The site on this target, a general stress protein FMN-binding split barrel domain-containing protein from Pseudomonadota, poses a problem of mixed chemistry. Aromatic side chains on a helix lie near strands offering hydrogen-bonding groups and loops carrying charges. A binder must cover the greasy surface without burying polar atoms that have no partner.

Target sequence: MPAPQELEAKFWKALKSDRTMMLGLDGVADGHAQPMTGLTDGDGTHGPIWFFTTRDNGLVRAMRESHRAIAHFTAKGHDLFATVHGDLRIEPDRAMVDRLWNPFVAAWFEGGKDDPLLQLIRLDAEHAQIWLDEKSLFAGAKMLMGLGDPKQDYRDKVADVTLS

Starting design, a 76-residue minibinder: SPAMEALEAMKKALREAFRALMRDFDRRAEQGSEGLTPEDTAQYPRIYVEIMDLMEIVLALMEEVRRADEAASGGS

Co-folded model of the target and the binder:
């Protein structure tokens, strides 16, 4: 079974690759979440999760300055799930726009970094529940040959992880 | 070039589709999603990801065209 820090590393790696999270505010609109592209800084192994969005976005208007939030994540292969909890806030440091800026982000803002709608928000991730569902080809082959116990070979792994 | 113009038009169309998708989501969230079927709401994450993936393809193609244009103009 993976150690909690190994599960955390798998989460950050999957987020860097797949990027899409479902972001919602605690206690607002029944927690309705919307898809957002999660960005990380540096080597992408820790830290806040940032989202470029617009000032007129309904979630941004509802959060005002800051709000408790949950970002849900499902890896494209359905082998990792996470719920990430923390404070969501408007990013106060304009230098972070420059650091996170790239051609992919720029494509969504016709006015570039000075687009009047541009709004960078930040999730200060505090902890996550990480669910790892590894269904190996080897375990599948054992089931086809009658050598393994399917319930034991496909048991999910879950950990609560403190994020930095 | 005609290729770059087409790619710029595709980029603009994807941006417009993304903004329309997010505006539609906001409208439905304000209304509490009354009258929406599970199928209507289940497609938002898939469509979002498809728009993001298509944008990456368009940007990669624009880079290829830009490099070809620079190679051609550097000889004149």
């Amino acid at each position: 079974m993976p150690a909690p820090q190994e599960l955390e590393a798998k989460f950050w790696k999957a987020l860097k690759s797949d990027r899409t999270m479902m972001l919602g505010l605690d206690g607002v609109a029944d927690g309705h979440a919307q898809p957002m592209t999660g960005l990380t800084d540096g080597d992408g192994t820790h830290g806040p999760i940032w989202f470029f969005t617009t000032r007129d976005n309904g979630l941004v208007r509802a959060m005002r300055e800051s709000h408790r939030a949950i970002a849900h994540f499902t890896a494209k292969g359905h082998d990792l799930f996470a719920t990430v909890h923390g404070d969501l806030r408007i990013e106060p440091d304009r230098a972070m726009v420059d650091r996170l800026w790239n051609p992919f982000v720029a494509a969504w803002f016709e006015g570039g970094k000075d687009d009047p709608l541009l709004q960078l928000i930040r999730l200060d991730a505090e902890h996550a529940q990480i669910w790892l569902d590894e269904k190996s080809l080897f375990a599948g082959a054992k089931m086809l040959m009658g050598l393994g116990d399917p319930k034991q070979d496909y048991r999910d792994k879950v950990a609560d992880v403190t994020l930095s | 070039s005609p290729a770059m113009e087409a790619l710029e038009a595709m980029k603009k169309a994807l941006r417009e589709a993304f903004r329309a998708l997010m505006r539609d989501f906001d409208r439905r969230a304000e209304q509490g999603s009354e009258g929406l079927t599970p199928e209507d709401t289940a497609q938002y994450p898939r469509i979002y990801v498809e728009i993001m993936d298509l944008m990456e393809i368009v940007l990669a193609l624009m880079e290829e065209v830009r490099r070809a244009d620079e190679a051609a103009s550097g000889g004149s």

Nothing here has been assayed; all structures and effects on binding are model predictions. Each variant is made from, and compared with, the best design so far, called the incumbent. The binder meets the target mainly through its first and second helices.

## Variant 1: position 18

F18H is computed to be flat for binding against the starting design. In the binder's first helix, histidine packs on target Trp108 as phenylalanine did, suggesting that a more polar ring can serve here. Binder Phe25 and Asp26 gain contacts without clear benefit, and the edit is not kept.

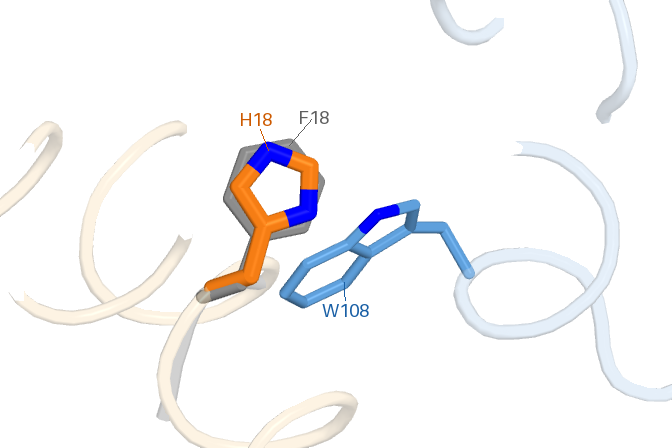
F18H beside target Trp108, with the old side chain gray, the new one orange and the target blue. Only one of the repeated predictions is pictured each time, with dashes for its possible hydrogen bonds; the text follows the consensus of the predictions, so the two can differ.

## Variant 2: position 44

With Y44N, predicted affinity stays about where it was. Binder Tyr44, in the second helix, only grazes target Pro35, and asparagine makes no steady contact. The ring apparently contributes little, and the starting design remains the incumbent.

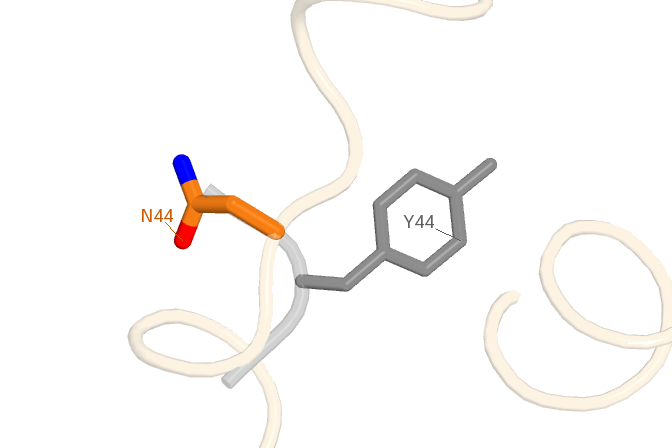
Y44N, with no target residue close enough to be drawn.

## Variant 3: positions 29 and 53

For A29Q/D53Q, modeled affinity stays roughly level. Binder Gln29 brushes target His32, where alanine had no steady contact, while Gln53 gives up the aspartate's salt bridge to target Lys76. Either that bridge is worth little or the edits offset each other. Neither is kept.

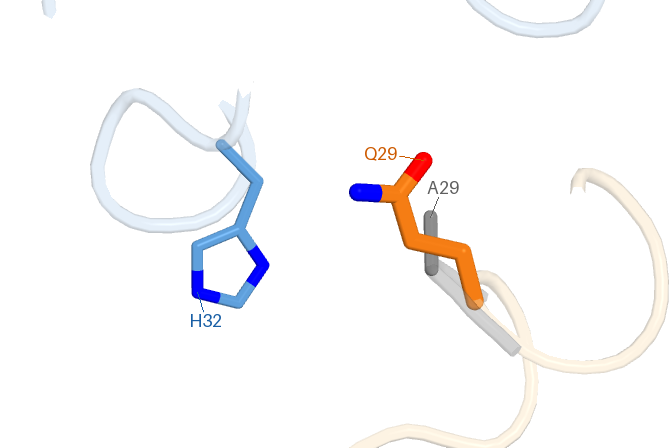
A29Q with target His32.

## Variant 4: position 56

E56D yields a binder predicted to be tighter. Like glutamate, the aspartate in the second helix forms a salt bridge with target Arg19 and packs on target Phe104, so the contacts do not explain the gain. A shorter side chain may have less freedom to lose on binding. This variant becomes the incumbent.

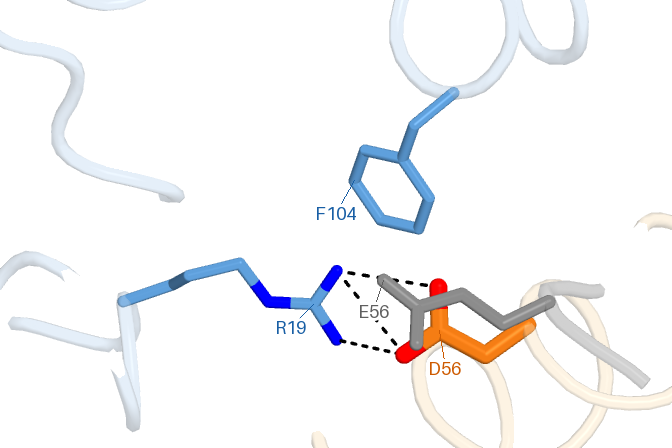
E56D with target Arg19 and Phe104.

## Variant 5: positions 45, 52 and 73

When P45E/M52Q/S73T is modeled, the complex is stabilized. Binder Glu45 packs on target Met22 as proline did. Binder Gln52 trades methionine's packing on target Phe104 and Trp108 for a hydrogen bond to target Thr37. Position 73 has no steady contact before or after, and binder Asp53 loses a salt bridge to target Arg19.

The new hydrogen bond could help, as could removing a proline from the helix, but no edit is isolated. All three are carried forward.

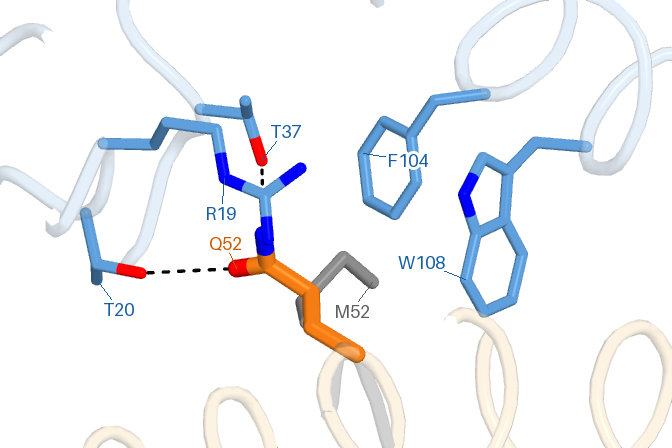
M52Q with target Arg19, Thr20, Thr37, Phe104 and Trp108.

## Variant 6: positions 15 and 32

Computed against the incumbent, R15K/G32A is strongly negative for binding. Binder Arg15, in the first helix, hydrogen-bonds to the backbone of target Ala107 and packs on target Trp108 and Glu110. Lysine still packs nearby and forms a salt bridge with Glu110, but loses the backbone bond. In the binder's loop, Ala32 loses glycine's faint contact with target Asp30 and His32.

Arginine's flat, hydrogen-bonding guanidinium may matter more than its charge, although alanine could also restrict the loop. Both edits are dropped.

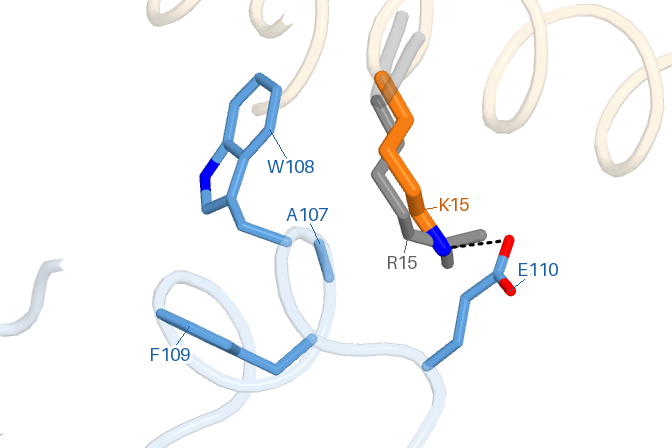
R15K with target Ala107, Trp108, Phe109 and Glu110.

## Variant 7: position 48

With Y48W, predicted affinity falls. Binder Tyr48, in the second helix, packs on target Thr20, Pro35 and Met36 and hydrogen-bonds to target Thr37, including its backbone. Tryptophan keeps only the packing on Thr20 and Pro35. These strands probably need a ring that also places a hydroxyl precisely, which the bulkier indole cannot do. Tyrosine stays.

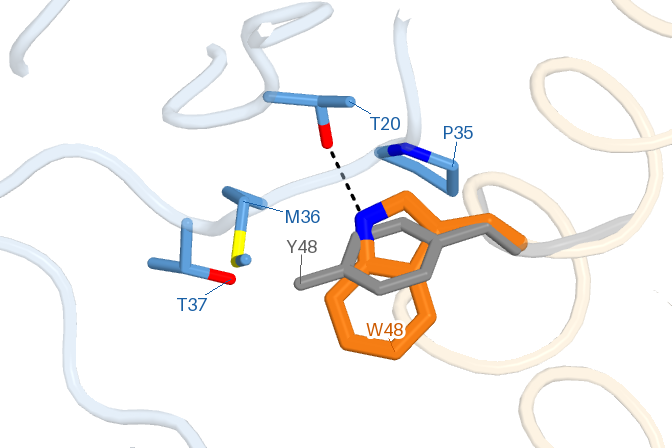
Y48W with target Thr20, Pro35, Met36 and Thr37.

## Variant 8: position 56

For D56P, modeled affinity is about level with the incumbent. Proline packs on target Phe104 but cannot form the salt bridge to target Arg19, while binder Leu14 gains packing on target Trp108. The bridge therefore looks dispensable, and the advantage over glutamate may lie in compactness. Asp56 is retained.

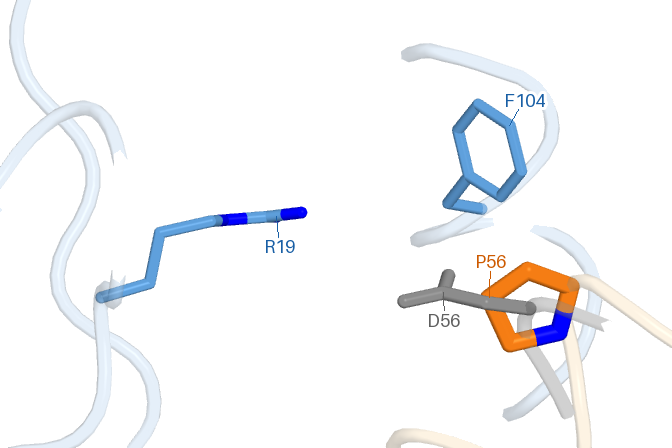
D56P with target Arg19 and Phe104.

## Variant 9: positions 18 and 32

F18H/G32D yields a tighter binder in the prediction. Binder His18 preserves the packing on target Trp108. Binder Asp32 has no steady target contact, but its neighbor Ser33 gains a backbone hydrogen bond to target His32.

Since F18H alone was neutral, a repositioned loop is a plausible cause. That test used an earlier incumbent, however, and G32D is not tested alone. Both edits enter the new incumbent.

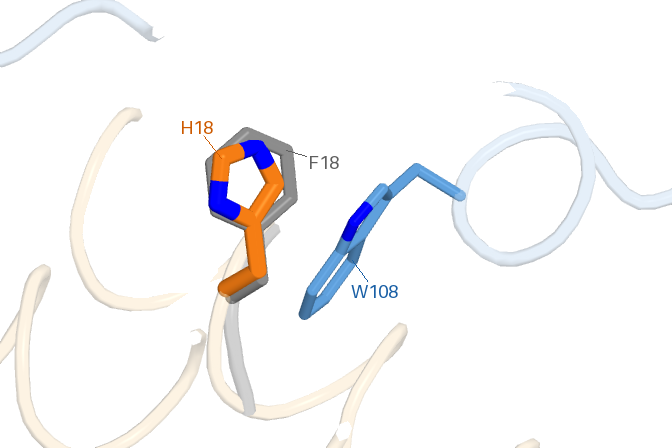
F18H with target Trp108.

## Variant 10: positions 14, 52 and 56

When L14K/Q52E/D56S is modeled, the stability of the complex is little changed. Binder Lys14, like leucine, only skims target Trp108. Binder Gln52 packs on Trp108 in the current incumbent; glutamate keeps this, adds packing on target Phe104 and hydrogen-bonds to target Thr37. Binder Ser56 loses the bridge to target Arg19 and just grazes Phe104. Gains and losses may cancel, and the incumbent stands.

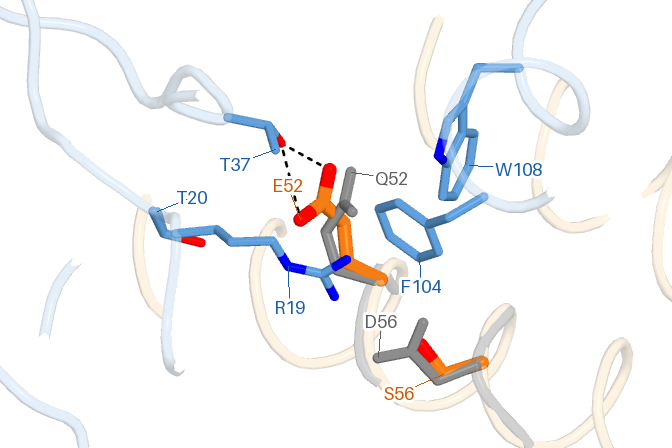
Q52E/D56S with target Arg19, Thr20, Thr37, Phe104 and Trp108.

## Variant 11: positions 15 and 48

R15K/Y48R is computed to be severely negative for binding. The model cannot place the binder with confidence, so no new contacts can be read. The edits remove binder Arg15 and Tyr48, which hydrogen-bond to the target backbone at Ala107 and Thr37, respectively. Losing these anchors together may explain the result, but the blame cannot be divided. The variant is discarded.

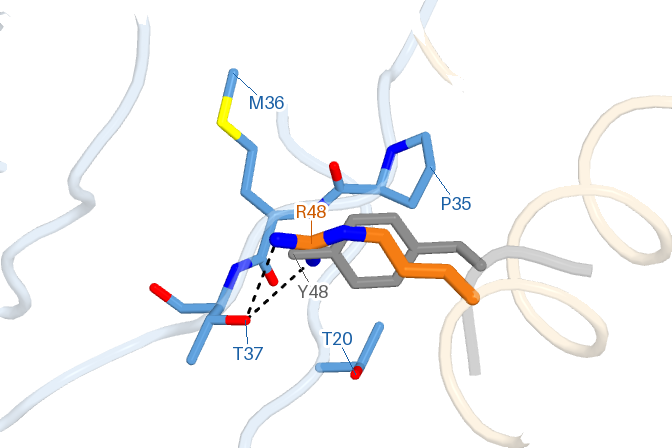
Y48R with target Thr20, Pro35, Met36 and Thr37.

## Variant 12: position 59

With L59A, the expected affinity falls. Binder Leu59, in the second helix, packs on target Phe104 and Ala107, whereas alanine reaches only Phe104. A methyl group probably leaves too much of this hydrophobic patch uncovered, so leucine stays.

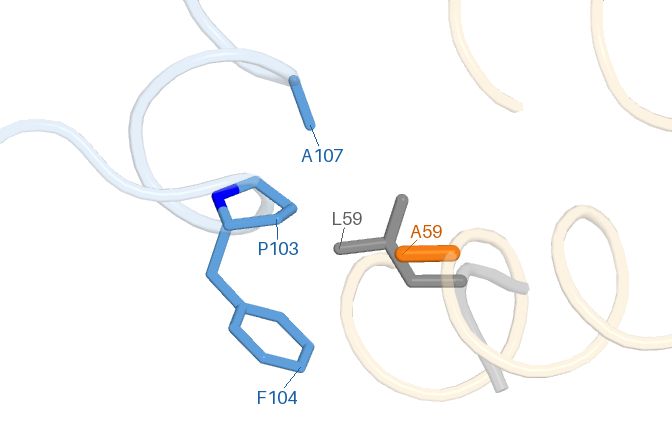
L59A with target Pro103, Phe104 and Ala107.

## Variant 13: positions 11 and 22

For K11L/M22Y, predicted affinity drops. Both edits lie in the first helix. Binder Lys11 packs on target Ala107, which the shorter leucine scarcely reaches. Binder Met22 packs on target Gln34 and Pro35; tyrosine keeps the Gln34 contact but exchanges the Pro35 packing for a hydrogen bond to that residue's backbone. Lost packing at either position could be responsible, and neither edit is kept.

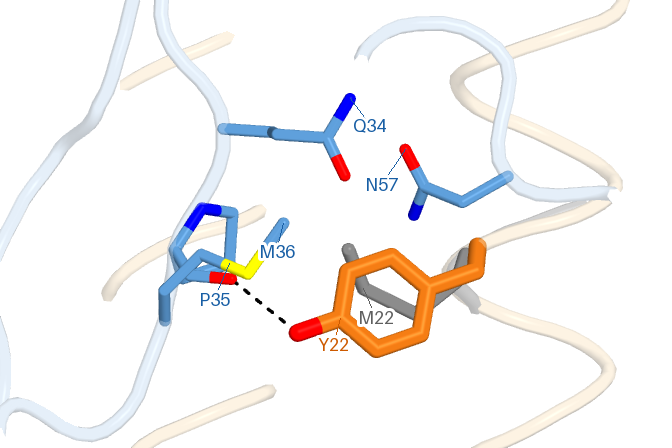
M22Y with target Gln34, Pro35, Met36 and Asn57.

## Variant 14: position 51

I51R yields a binder predicted to be about equivalent to the incumbent. Isoleucine in the second helix packs on target Trp108, while arginine only brushes it. Binder Leu14 gains packing on that ring, perhaps compensating, although binder Met22 and Ser33 lose contacts with target Pro35 and Asp30, respectively. The position seems tolerant, but the edit is not adopted.

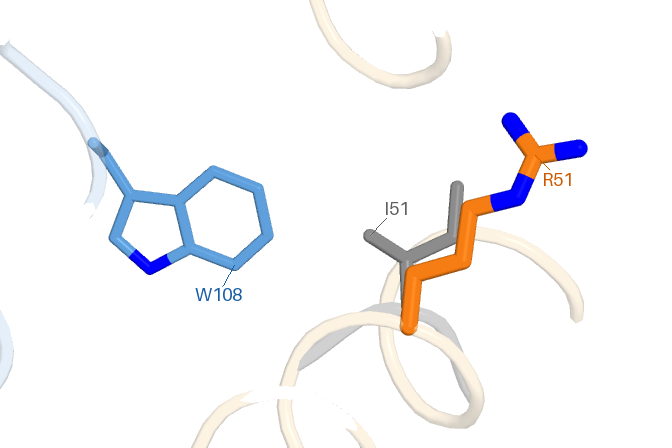
I51R with target Trp108.

## Variant 15: positions 25 and 53

When F25L/D53N is modeled, the complex is essentially unaffected. Binder Phe25 packs on target His32, Ala33 and Gln34, and leucine retains only Gln34. Binder Asn53 reduces the salt bridge with target Lys76 to a glancing contact, again suggesting that this charge pair is optional. Binder Asp26 gains a hydrogen bond to Gln34, while binder Ser33 loses its bond to target Asp30. The incumbent is unchanged.

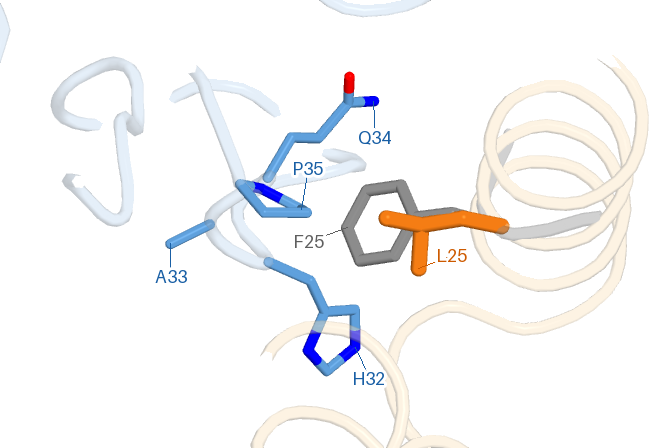
F25L with target His32, Ala33, Gln34 and Pro35.

## Variant 16: positions 48 and 51

Computed against the incumbent, Y48W/I51L is negative for binding. This time binder Trp48 keeps all of tyrosine's packing partners, yet still lacks hydrogen bonding to target Thr37. Binder Leu51 loosens the contact with target Trp108, while binder Leu14 and Gln52 gain packing on Trp108 and target Phe104, respectively. Since Y48W was also unfavorable alone, the missing hydroxyl is the likeliest cause. Neither edit is kept.

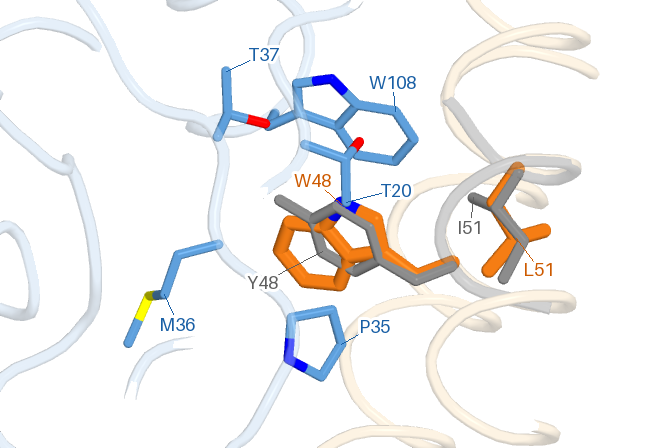
Y48W/I51L with target Thr20, Pro35, Met36, Thr37 and Trp108.

## What the predictions favor

The best design is variant 9, carrying F18H/G32D/P45E/M52Q/E56D/S73T. It is predicted to bind far better than the starting design, with a confidently modeled interface.

Final sequence: SPAMEALEAMKKALREAHRALMRDFDRRAEQDSEGLTPEDTAQYERIYVEIQDLMDIVLALMEEVRRADEAATGGS

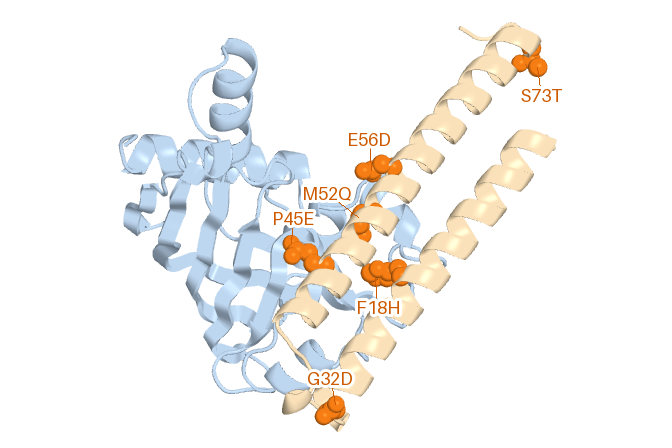
The whole final complex, with the target pale blue, the binder pale orange and side chains that differ from the start as orange spheres.

The predictions favor a binder that combines packing with hydrogen bonds to the target's backbone. Tyrosine at binder position 48 does both against the strands around target Thr37. Arginine at 15 appears to do the same near target Ala107 and Trp108, though it was never edited alone. Position 59 needs a hydrophobic side chain as substantial as leucine to span target Phe104 and Ala107, and Lys11 and Met22 are best retained as a pair.

Position 18 accepts either a phenyl or an imidazole ring against target Trp108, and 56 favors a compact side chain, not necessarily charged. Binder Asp32, Glu45, Gln52 and Thr73 are supported only in the combinations tested. Positions 25, 44, 51 and 53 appear more forgiving.

The changes to avoid are replacing the hydroxyl-bearing ring at 48, shrinking 59 to alanine, and giving up the backbone hydrogen bond from 15, for which a salt bridge appears to be a poor substitute.